# Mutating an antibody Fv against a FeoA-like domain

The target is a bacterial FeoA-like domain protein, from a family associated with ferrous iron transport.

Target sequence: MMPLTSVNPGKEVTLIDIYGGRGIRSKLYSMGLIPGVRLTVLGTRGGPILIAVNDTRLALGFGMAKRIMVE

Starting Fv: VH: QVQLVQSGAEVKKPGSSVKVSCKASGGNFIYDDFSWVRQAPGQGLEYLGWIFPPLDSTKYNEKFKGRVTITADKSTSTAYMELSSLRSEDTAVYYCARGLDDGSPGIPIDYWGQGTMVTVSS VL: DVVMTQSPLSLPVTLGQPASISCRSSQSVLLFEVDNFLYWFQQRPGQSPRRLIYKASNRASGVPDRFSGSGSGTDFTLKISRVEAEDVGVYYCMQSLFLPLTFGQGTKLEIK

Backbone model:
């Protein structure tokens, strides 16, 4: 289990948990980022992380991505 | 009331290491970001790296690759920065900085410590 | 790394007159066409930096309303409507979207 920010591009992982208060959890859930979802890291350049979830591409700011635990 | 109190000034020889502490009070230590920034005499601000204490998640400025280590002790609400293989050009004031959890997609810096002078001289 | 470029680097100002500092980023710091991740800090002589402006235009608590921030994307401005003696110091912009976080070179404001 590791933070999403530590995943190398090209890897597919499962979202396990979100570390934070109710506000950040609710925001990420509304984007489809819930426990059990599969996602693929597409890239980063030290800023927002581009991911693929359910055929949708999302950019997550580092402040959000740091709170997402995957495996 | 958020406060960041850093350890005292240090004089070091080239090739040695220094570890600066930053004790946080107020706010919620386990939800906040901690960054380290330095300022050489008469110079601007230079970012060293960042820690998210709840997960021990870190990111470092590649300029300092292999020389900087940032840690946190949640039980004492204290962040640490260690810089190894010191050189004279590492002489600077070292600041800890805190970003409060606001759900932001960025990495905020909302509060600064008082700074710790590290002098590297032979 | 995102390069932050400030102009001018030295700003002598007559007391009571306006001052303006420009900051340009090498990449856009606008996320989702809504938030600009751009900060302004003030560092008075002998002191730690202090947050003035967050997200380009929001004044931090306790900061006088003579300070204002504007701009979007890559071009940002800090304005002081009437400079006071206590405003002497160095002003830094910083982007907070990309790691490493990066600062402008600083603008030294002096009373002439």
């Amino acid at each position: 289990m590791m933070p999403l920010t530590s995943v190398n591009p090209g890897k597919e992982v499962t979202l396990i948990d979100i570390y934070g208060g109710r506000g950040i959890r609710s925001k990420l859930y509304s984007m489809g980022l819930i426990p059990g979802v599969r996602l693929t890291v597409l890239g980063t350049r030290g800023g927002p992380i581009l991911i693929a979830v359910n055929d949708t591409r999302l950019a997550l700011g580092f402040g959000m991505a740091k709170r997402i635990m995957v495996e | 009331q958020v406060q960041l109190v850093q350890s005292g000034a240090e004089v070091k020889k080239p090739g040695s290491s220094v570890k600066v502490s930053c004790k946080a009070s107020g706010g919620n230590f386990i939800y906040d970001d901690f960054s380290w920034v330095r300022q050489a005499p008469g110079q601007g601000l230079e970012y060293l790296g960042w820690i998210f204490p709840p997960l021990d998640s870190t990111k470092y400025n590649e300029k300092f690759k292999g020389r900087v280590t940032i840690t946190a002790d949640k039980s004492t609400s204290t962040a640490y920065m260690e810089l190894s293989s010191l050189r004279s050009e590492d002489t600077a004031v070292y600041y800890c900085a805190r970003g409060l959890d606001d759900g932001s997609p960025g990495i905020p810096i909302d509060y600064w410590g008082q700074g710790t002078m590290v002098t590297v001289s032979s | 790394d995102v390069v932050m470029t400030q102009s001018p680097l030295s700003l002598p100002v007559t007391l009571g007159q306006p001052a303006s500092i420009s900051c340009r980023s090498s990449q856009s710091v606008l996320l989702f066409e809504v938030d600009n991740f751009l900060y302004w800090f003030q560092q008075r002589p002998g002191q730690s930096p202090r947050r003035l402006i967050y997200k380009a235009s929001n004044r931090a608590s306790g900061v006088p309303d003579r300070f204002s921030g504007s701009g979007s994307g890559t071009d940002f401005t800090l304005k002081i409507s009437r400079v006071e003696a206590e405003d002497v110091g160095v002003y830094y912009c910083m982007q907070s979207l990309f790691l490493p976080l990066t600062f402008g070179q600083g603008t030294k404001l002096e009373i002439k």

The site covers a short helix carrying F62, G63, M64, K66 and R67, the neighboring strand residues A59 and M69, and loops around P3, Y19 and P48. Antibody residues are marked VH or VL, unmarked residues belong to the target, and numbering is sequential along each chain.

All structures and binding changes here come from computational prediction, with nothing measured at the bench. Each variant is built on and compared with the reference, meaning the best design so far, initially the starting Fv.

## The target helix and its flanks

VH K59V is the first mutation, and predicted affinity holds steady. Valine lies against F62 just as lysine does, so this contact probably has no need of a positive charge. The starting Fv remains the reference.

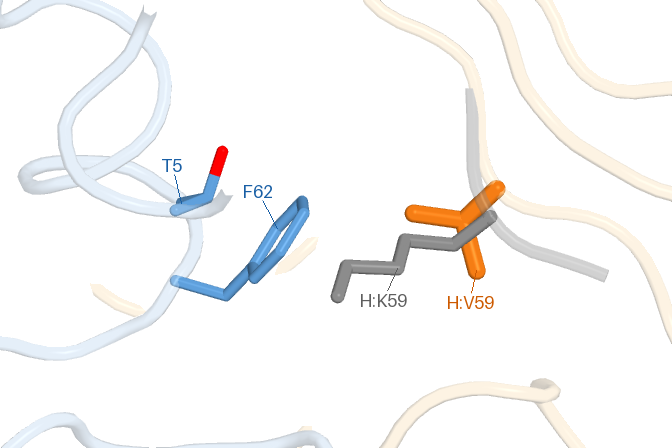
VH K59V beside target T5 and F62, with the old side chain gray, the new one orange and target residues blue. Throughout, dashed lines are the polar contacts of just the one model drawn; only those that persist from model to model count as bonds in the text.

The affinity of VH L55A + VL L99Y is estimated to be close to that of the reference. VH A55 keeps the leucine's contact with M69 and also meets Y19. VL Y99 loses contact with F62 but retains the hydrogen bond to G46, which uses only backbone atoms. Small effects could be cancelling, and neither mutation is kept.

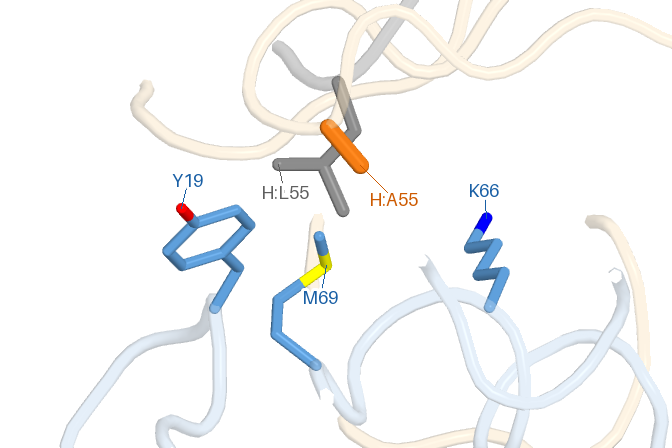
VH L55A with target Y19, K66 and M69.

With VH D101Q applied, predicted binding is sharply reduced. The aspartate rests against R67 and forms a salt bridge with it, whereas glutamine is longer and uncharged. Losing the charge pair is the likely cause, though the variant cannot be placed reliably enough to read its contacts. VH D101 stays.

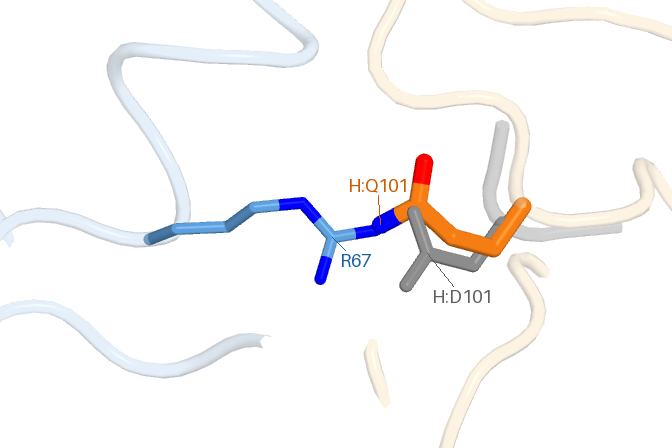
VH D101Q with target R67.

Next is VH S57I, and the prediction is little change in binding. Serine only grazes P3 and T5, while isoleucine settles against P3 and K66. Elsewhere, VH I30 gains a backbone hydrogen bond to Y19 and VH P105 meets G61. The added contacts bring no evident benefit, so the reference stands.

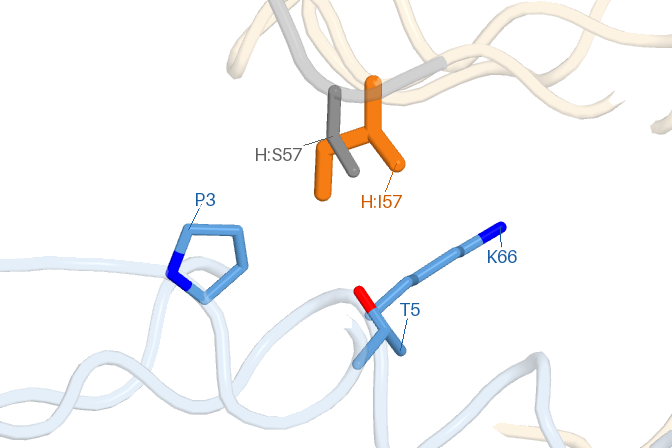
VH S57I with target P3, T5 and K66.

The Fv is modified through VH L55Q + VL F32Y, and its computed affinity stays level. The glutamine keeps M69, reaches P3 and Y19, and hydrogen-bonds to the K66 backbone. The tyrosine remains against A59 and adds a hydrogen bond to its backbone, but VH F52 loses Y19. That loss, or the cost of stripping water from polar groups, may offset the gains. The pair is set aside.

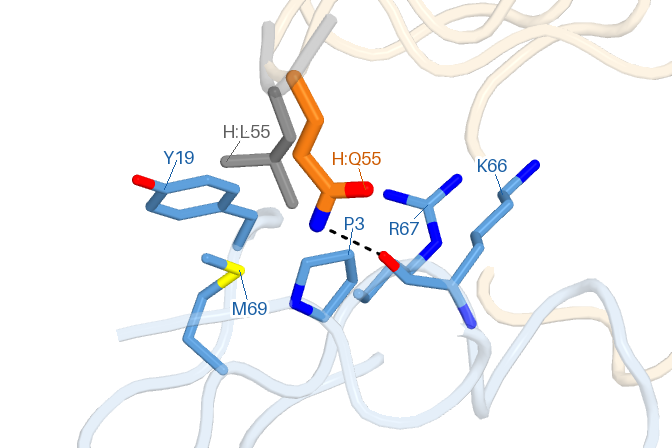
VH L55Q with target P3, Y19, K66, R67 and M69.

For VH F52Q + VH P105Y, estimated affinity is far below that of the reference. Beforehand, the phenylalanine contacts Y19, K66 and R67, while the proline touches M64 and makes main-chain hydrogen bonds with F62 and G63. The variant has no dependable modelled arrangement, so the damage cannot be divided between the mutations. Both are dropped.

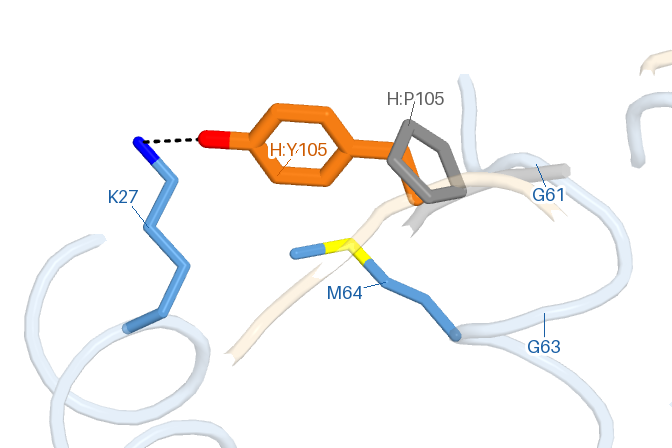
VH P105Y with target K27, G61, G63 and M64.

With VH P54A + VH P105N + VL F32N in place, binding is expected to be greatly enhanced. VH N105 preserves the proline's interactions, adds contact with G61 and hydrogen-bonds to that residue's backbone. VL N32 trades aromatic packing on A59 for a hydrogen bond to its backbone, while VH A54 largely withdraws from Y19.

Short amides plausibly suit this patch because they can pair with exposed main chain, but no single mutation can take the credit. All three enter the new reference.

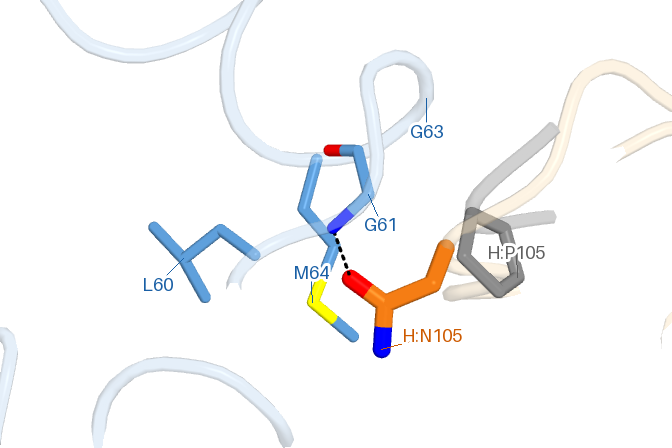
VH P105N with target L60, G61, G63 and M64.

## Around target F62, M64 and K66

On to VH S57L + VH S104D, where the prediction is stronger binding. Leucine reaches F62 from a position that had no stable contact. VH S104 only brushed G63 and M64, whereas the aspartate makes a main-chain hydrogen bond with M64.

Nearby, VH L55 gains P3, VH D101 packs against R67, and VH D102 forms a backbone hydrogen bond to K27. This suggests a better-seated CDR-H3, although the leucine may contribute too. Both mutations carry forward.

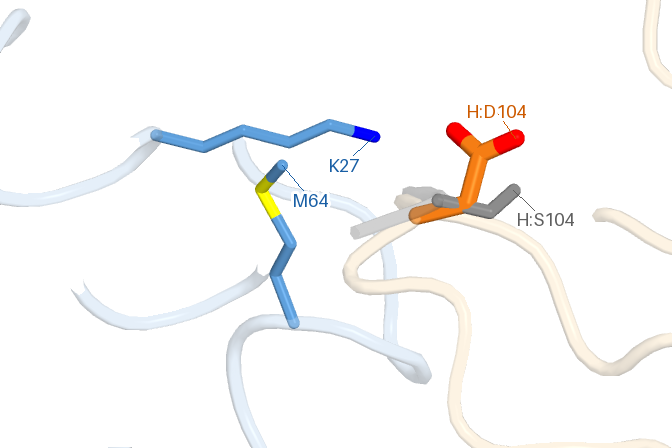
VH S104D with target K27 and M64.

VH L57T + VL N32L alters both chains, and predicted affinity hardly moves. Threonine gives up F62 and only skims P3, while VL L32 replaces the hydrogen bond to A59 with nonpolar contact. VH Y31 loses its backbone hydrogen bond to R67, and packing lapses between VH L55 and P3 and between VH D101 and R67. The contacts do not explain why this costs so little. The reference is unchanged.

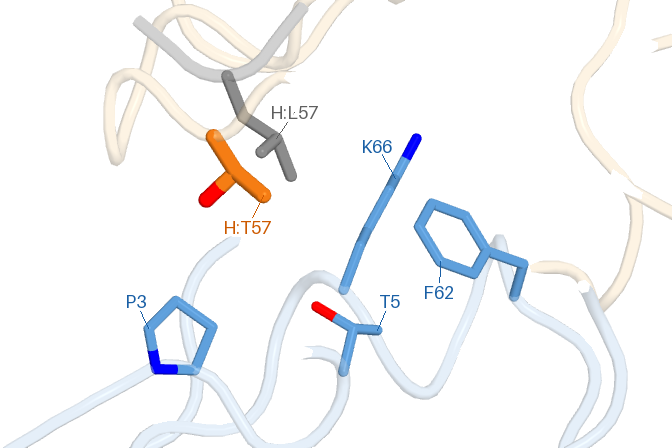
VH L57T with target P3, T5, F62 and K66.

The VH D33W variant's affinity is estimated to be much lower than the reference's. Tryptophan touches F62, G63 and K66, but the aspartate's salt bridge to K66 is gone. VH W50 also loses K66, and VH Y31 loses both G20 and its hydrogen bond to R67. Lost charge pairing and added bulk probably outweigh the gains, which include a backbone bond between VL L99 and G46. VH D33 stays.

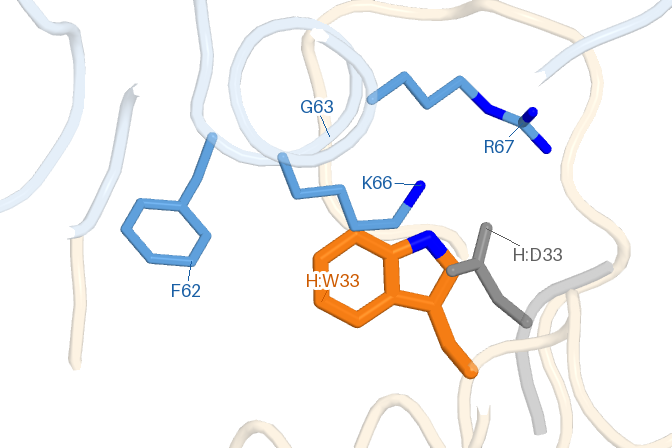
VH D33W with target F62, G63, K66 and R67.

## CDR-H2 and the neighboring VH loops

With VH L55A applied alone, predicted binding is enhanced. Leucine spans P3, Y19 and M69, while alanine touches only Y19. However, VH F52 and VH A54 now meet Y19 as well, and VH L57 reaches P3, although VH D102 loses its bond to K27.

A smaller side chain may let the loop settle closer. The earlier neutral result involved VL L99Y and a different reference, either of which could have hidden the benefit. VH A55 joins the reference.

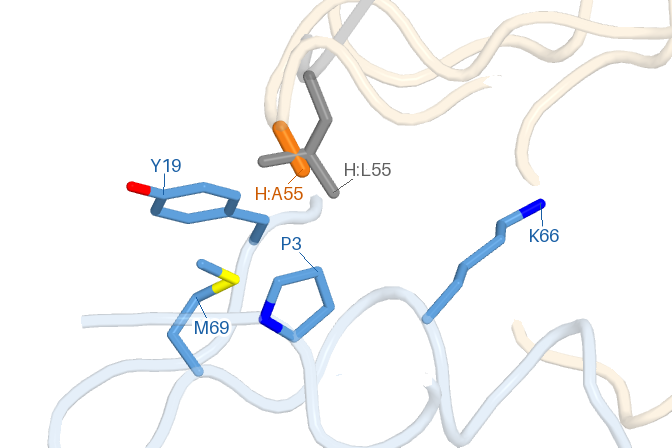
VH L55A with target P3, Y19, K66 and M69.

Turning to VH F52S, the prediction is weaker binding. The ring lies against Y19, K66 and R67, whereas serine scarcely reaches K66. An aromatic face can cover the aliphatic stems of lysine and arginine, and serine is presumably too small to do so. The mutation is not kept.

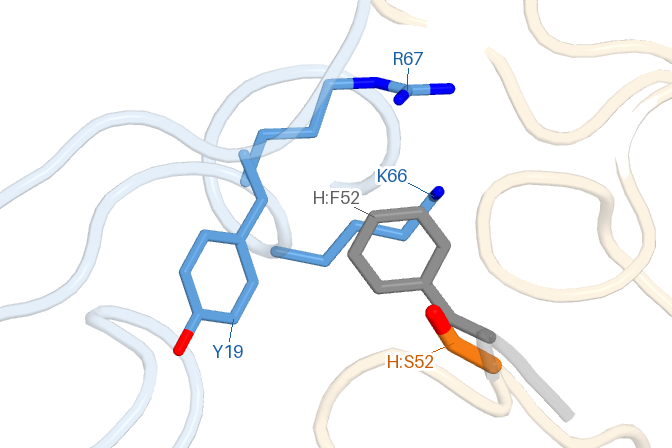
VH F52S with target Y19, K66 and R67.

The same position is changed through VH F52Q, and computed affinity falls steeply. Glutamine makes only glancing contact with K66 and R67. The losses also spread: VH L57 leaves F62, VH I107 leaves K66, and VL F98 leaves G47. This wider loosening may explain the heavier penalty than with serine, and side-chain length seems no substitute for the ring. VH F52 stays.

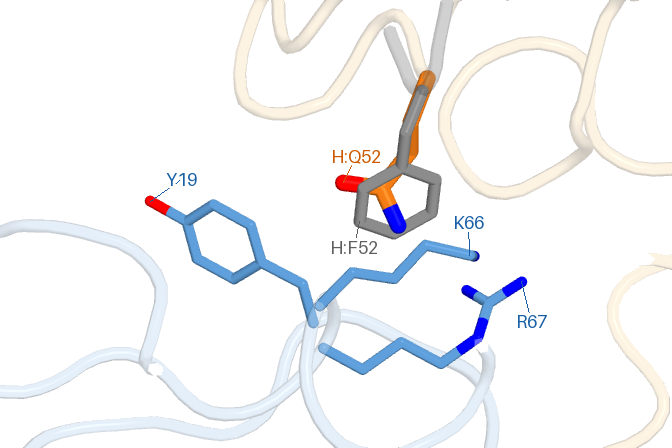
VH F52Q with target Y19, K66 and R67.

The estimated affinity of VH L57D + VH N105M is lower than that of the reference. Aspartate abandons the leucine's packing against P3 and F62, barely reaching P3 and T5. Methionine keeps the main-chain bonds to F62 and G63 and adds contact with L60, but lacks the asparagine's hydrogen bond to G61.

VH A55 gains M69, while VH D104 loses its bond to M64, VH D101 its packing against R67, and VH I107 its contact with K66. Either mutation could be responsible, and neither is retained.

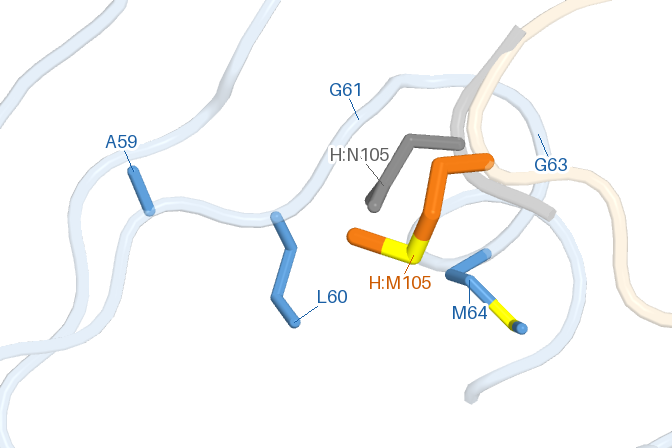
VH N105M with target A59, L60, G61, G63 and M64.

With VH L57F applied, binding is expected to be reduced. Phenylalanine contacts P3, T5 and K66 but misses F62, which leucine reaches. The threonine variant also lost F62 without a clear penalty, so an awkward fit of the larger ring may be the better explanation. VH L57 remains.

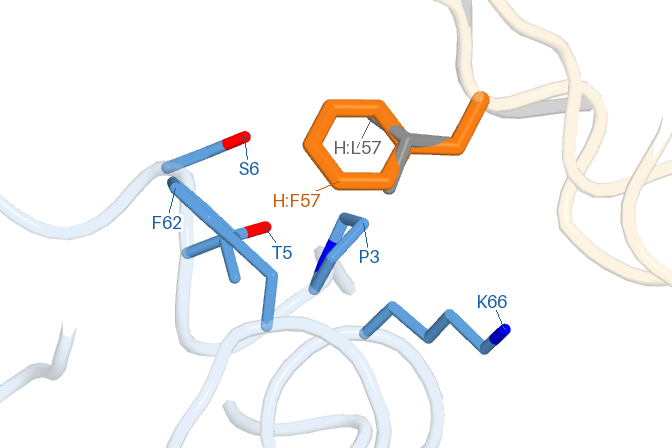
VH L57F with target P3, T5, S6, F62 and K66.

For VH W50I, the prediction is essentially unchanged binding. Tryptophan rests against F62 and K66, whereas isoleucine just brushes F62, and VH I107 loses K66 too. This ring apparently matters less than that of VH F52, though the contacts do not show why. The reference keeps its tryptophan.

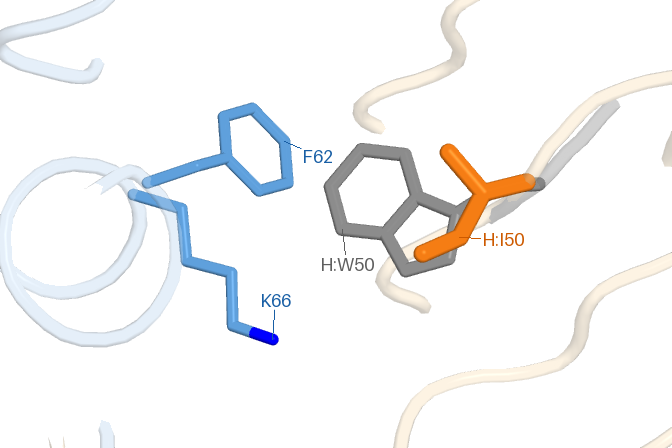
VH W50I with target F62 and K66.

CDR-H1 is modified through VH N28D, and predicted affinity holds steady. Neither residue makes lasting contact with the target, so the new charge probably has no partner within reach. VL F98 loses G47 without apparent cost, and the mutation is not adopted.

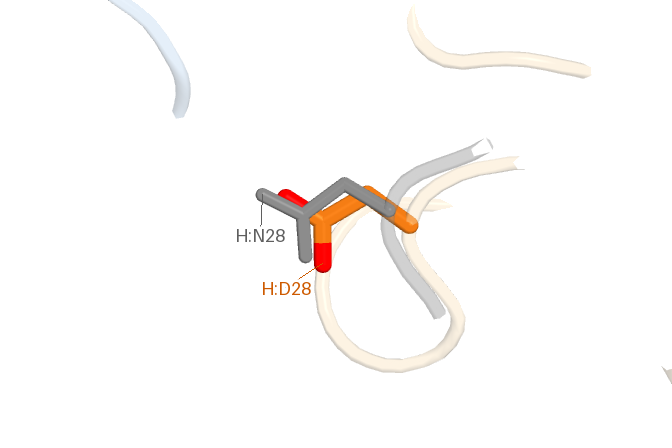
VH N28D, with no target residue close enough to draw.

## The assembled interface

The best design overall carries VH P54A + VH L55A + VH S57L + VH S104D + VH P105N + VL F32N. It is predicted to bind far better than the starting Fv, and its interface is modelled with confidence.

Final Fv: VH: QVQLVQSGAEVKKPGSSVKVSCKASGGNFIYDDFSWVRQAPGQGLEYLGWIFPAADLTKYNEKFKGRVTITADKSTSTAYMELSSLRSEDTAVYYCARGLDDGDNGIPIDYWGQGTMVTVSS VL: DVVMTQSPLSLPVTLGQPASISCRSSQSVLLNEVDNFLYWFQQRPGQSPRRLIYKASNRASGVPDRFSGSGSGTDFTLKISRVEAEDVGVYYCMQSLFLPLTFGQGTKLEIK

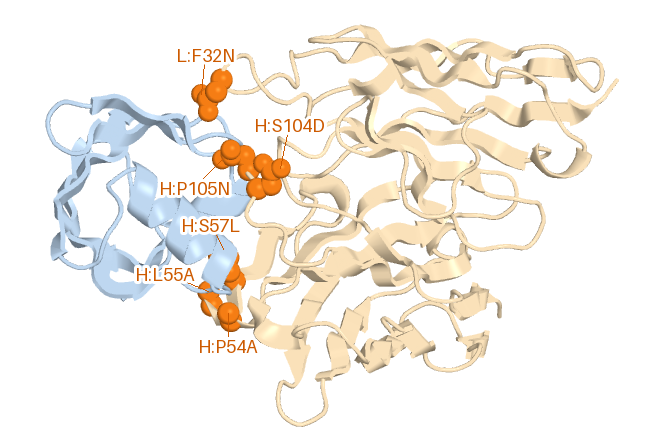
The final complex, with the target pale blue, the Fv pale orange and side chains that differ from the start as orange spheres.

The predictions most clearly favor acidic partners for the target's basic helix, VH D33 for K66 and VH D101 for R67, together with an aromatic ring at VH 52 against both residues and Y19. Beside that ring they favor a small alanine at VH 55, at least in the final setting.

They also favor hydrogen bonds to the target backbone from A59 to M64, supplied by asparagines at VL 32 and VH 105 and by the main chain of VH D104. These residues, like VH A54 and VH L57, arrived in combinations, so their individual value is less certain. VH 28, VH 50 and VH 59 tolerate the substitutions tried.

To preserve predicted affinity, avoid neutralizing VH D101, replacing VH D33 with a bulky uncharged residue, putting a polar side chain at VH 52, or enlarging VH L57 to phenylalanine. On this target, extra contacts alone are a poor guide to a better design.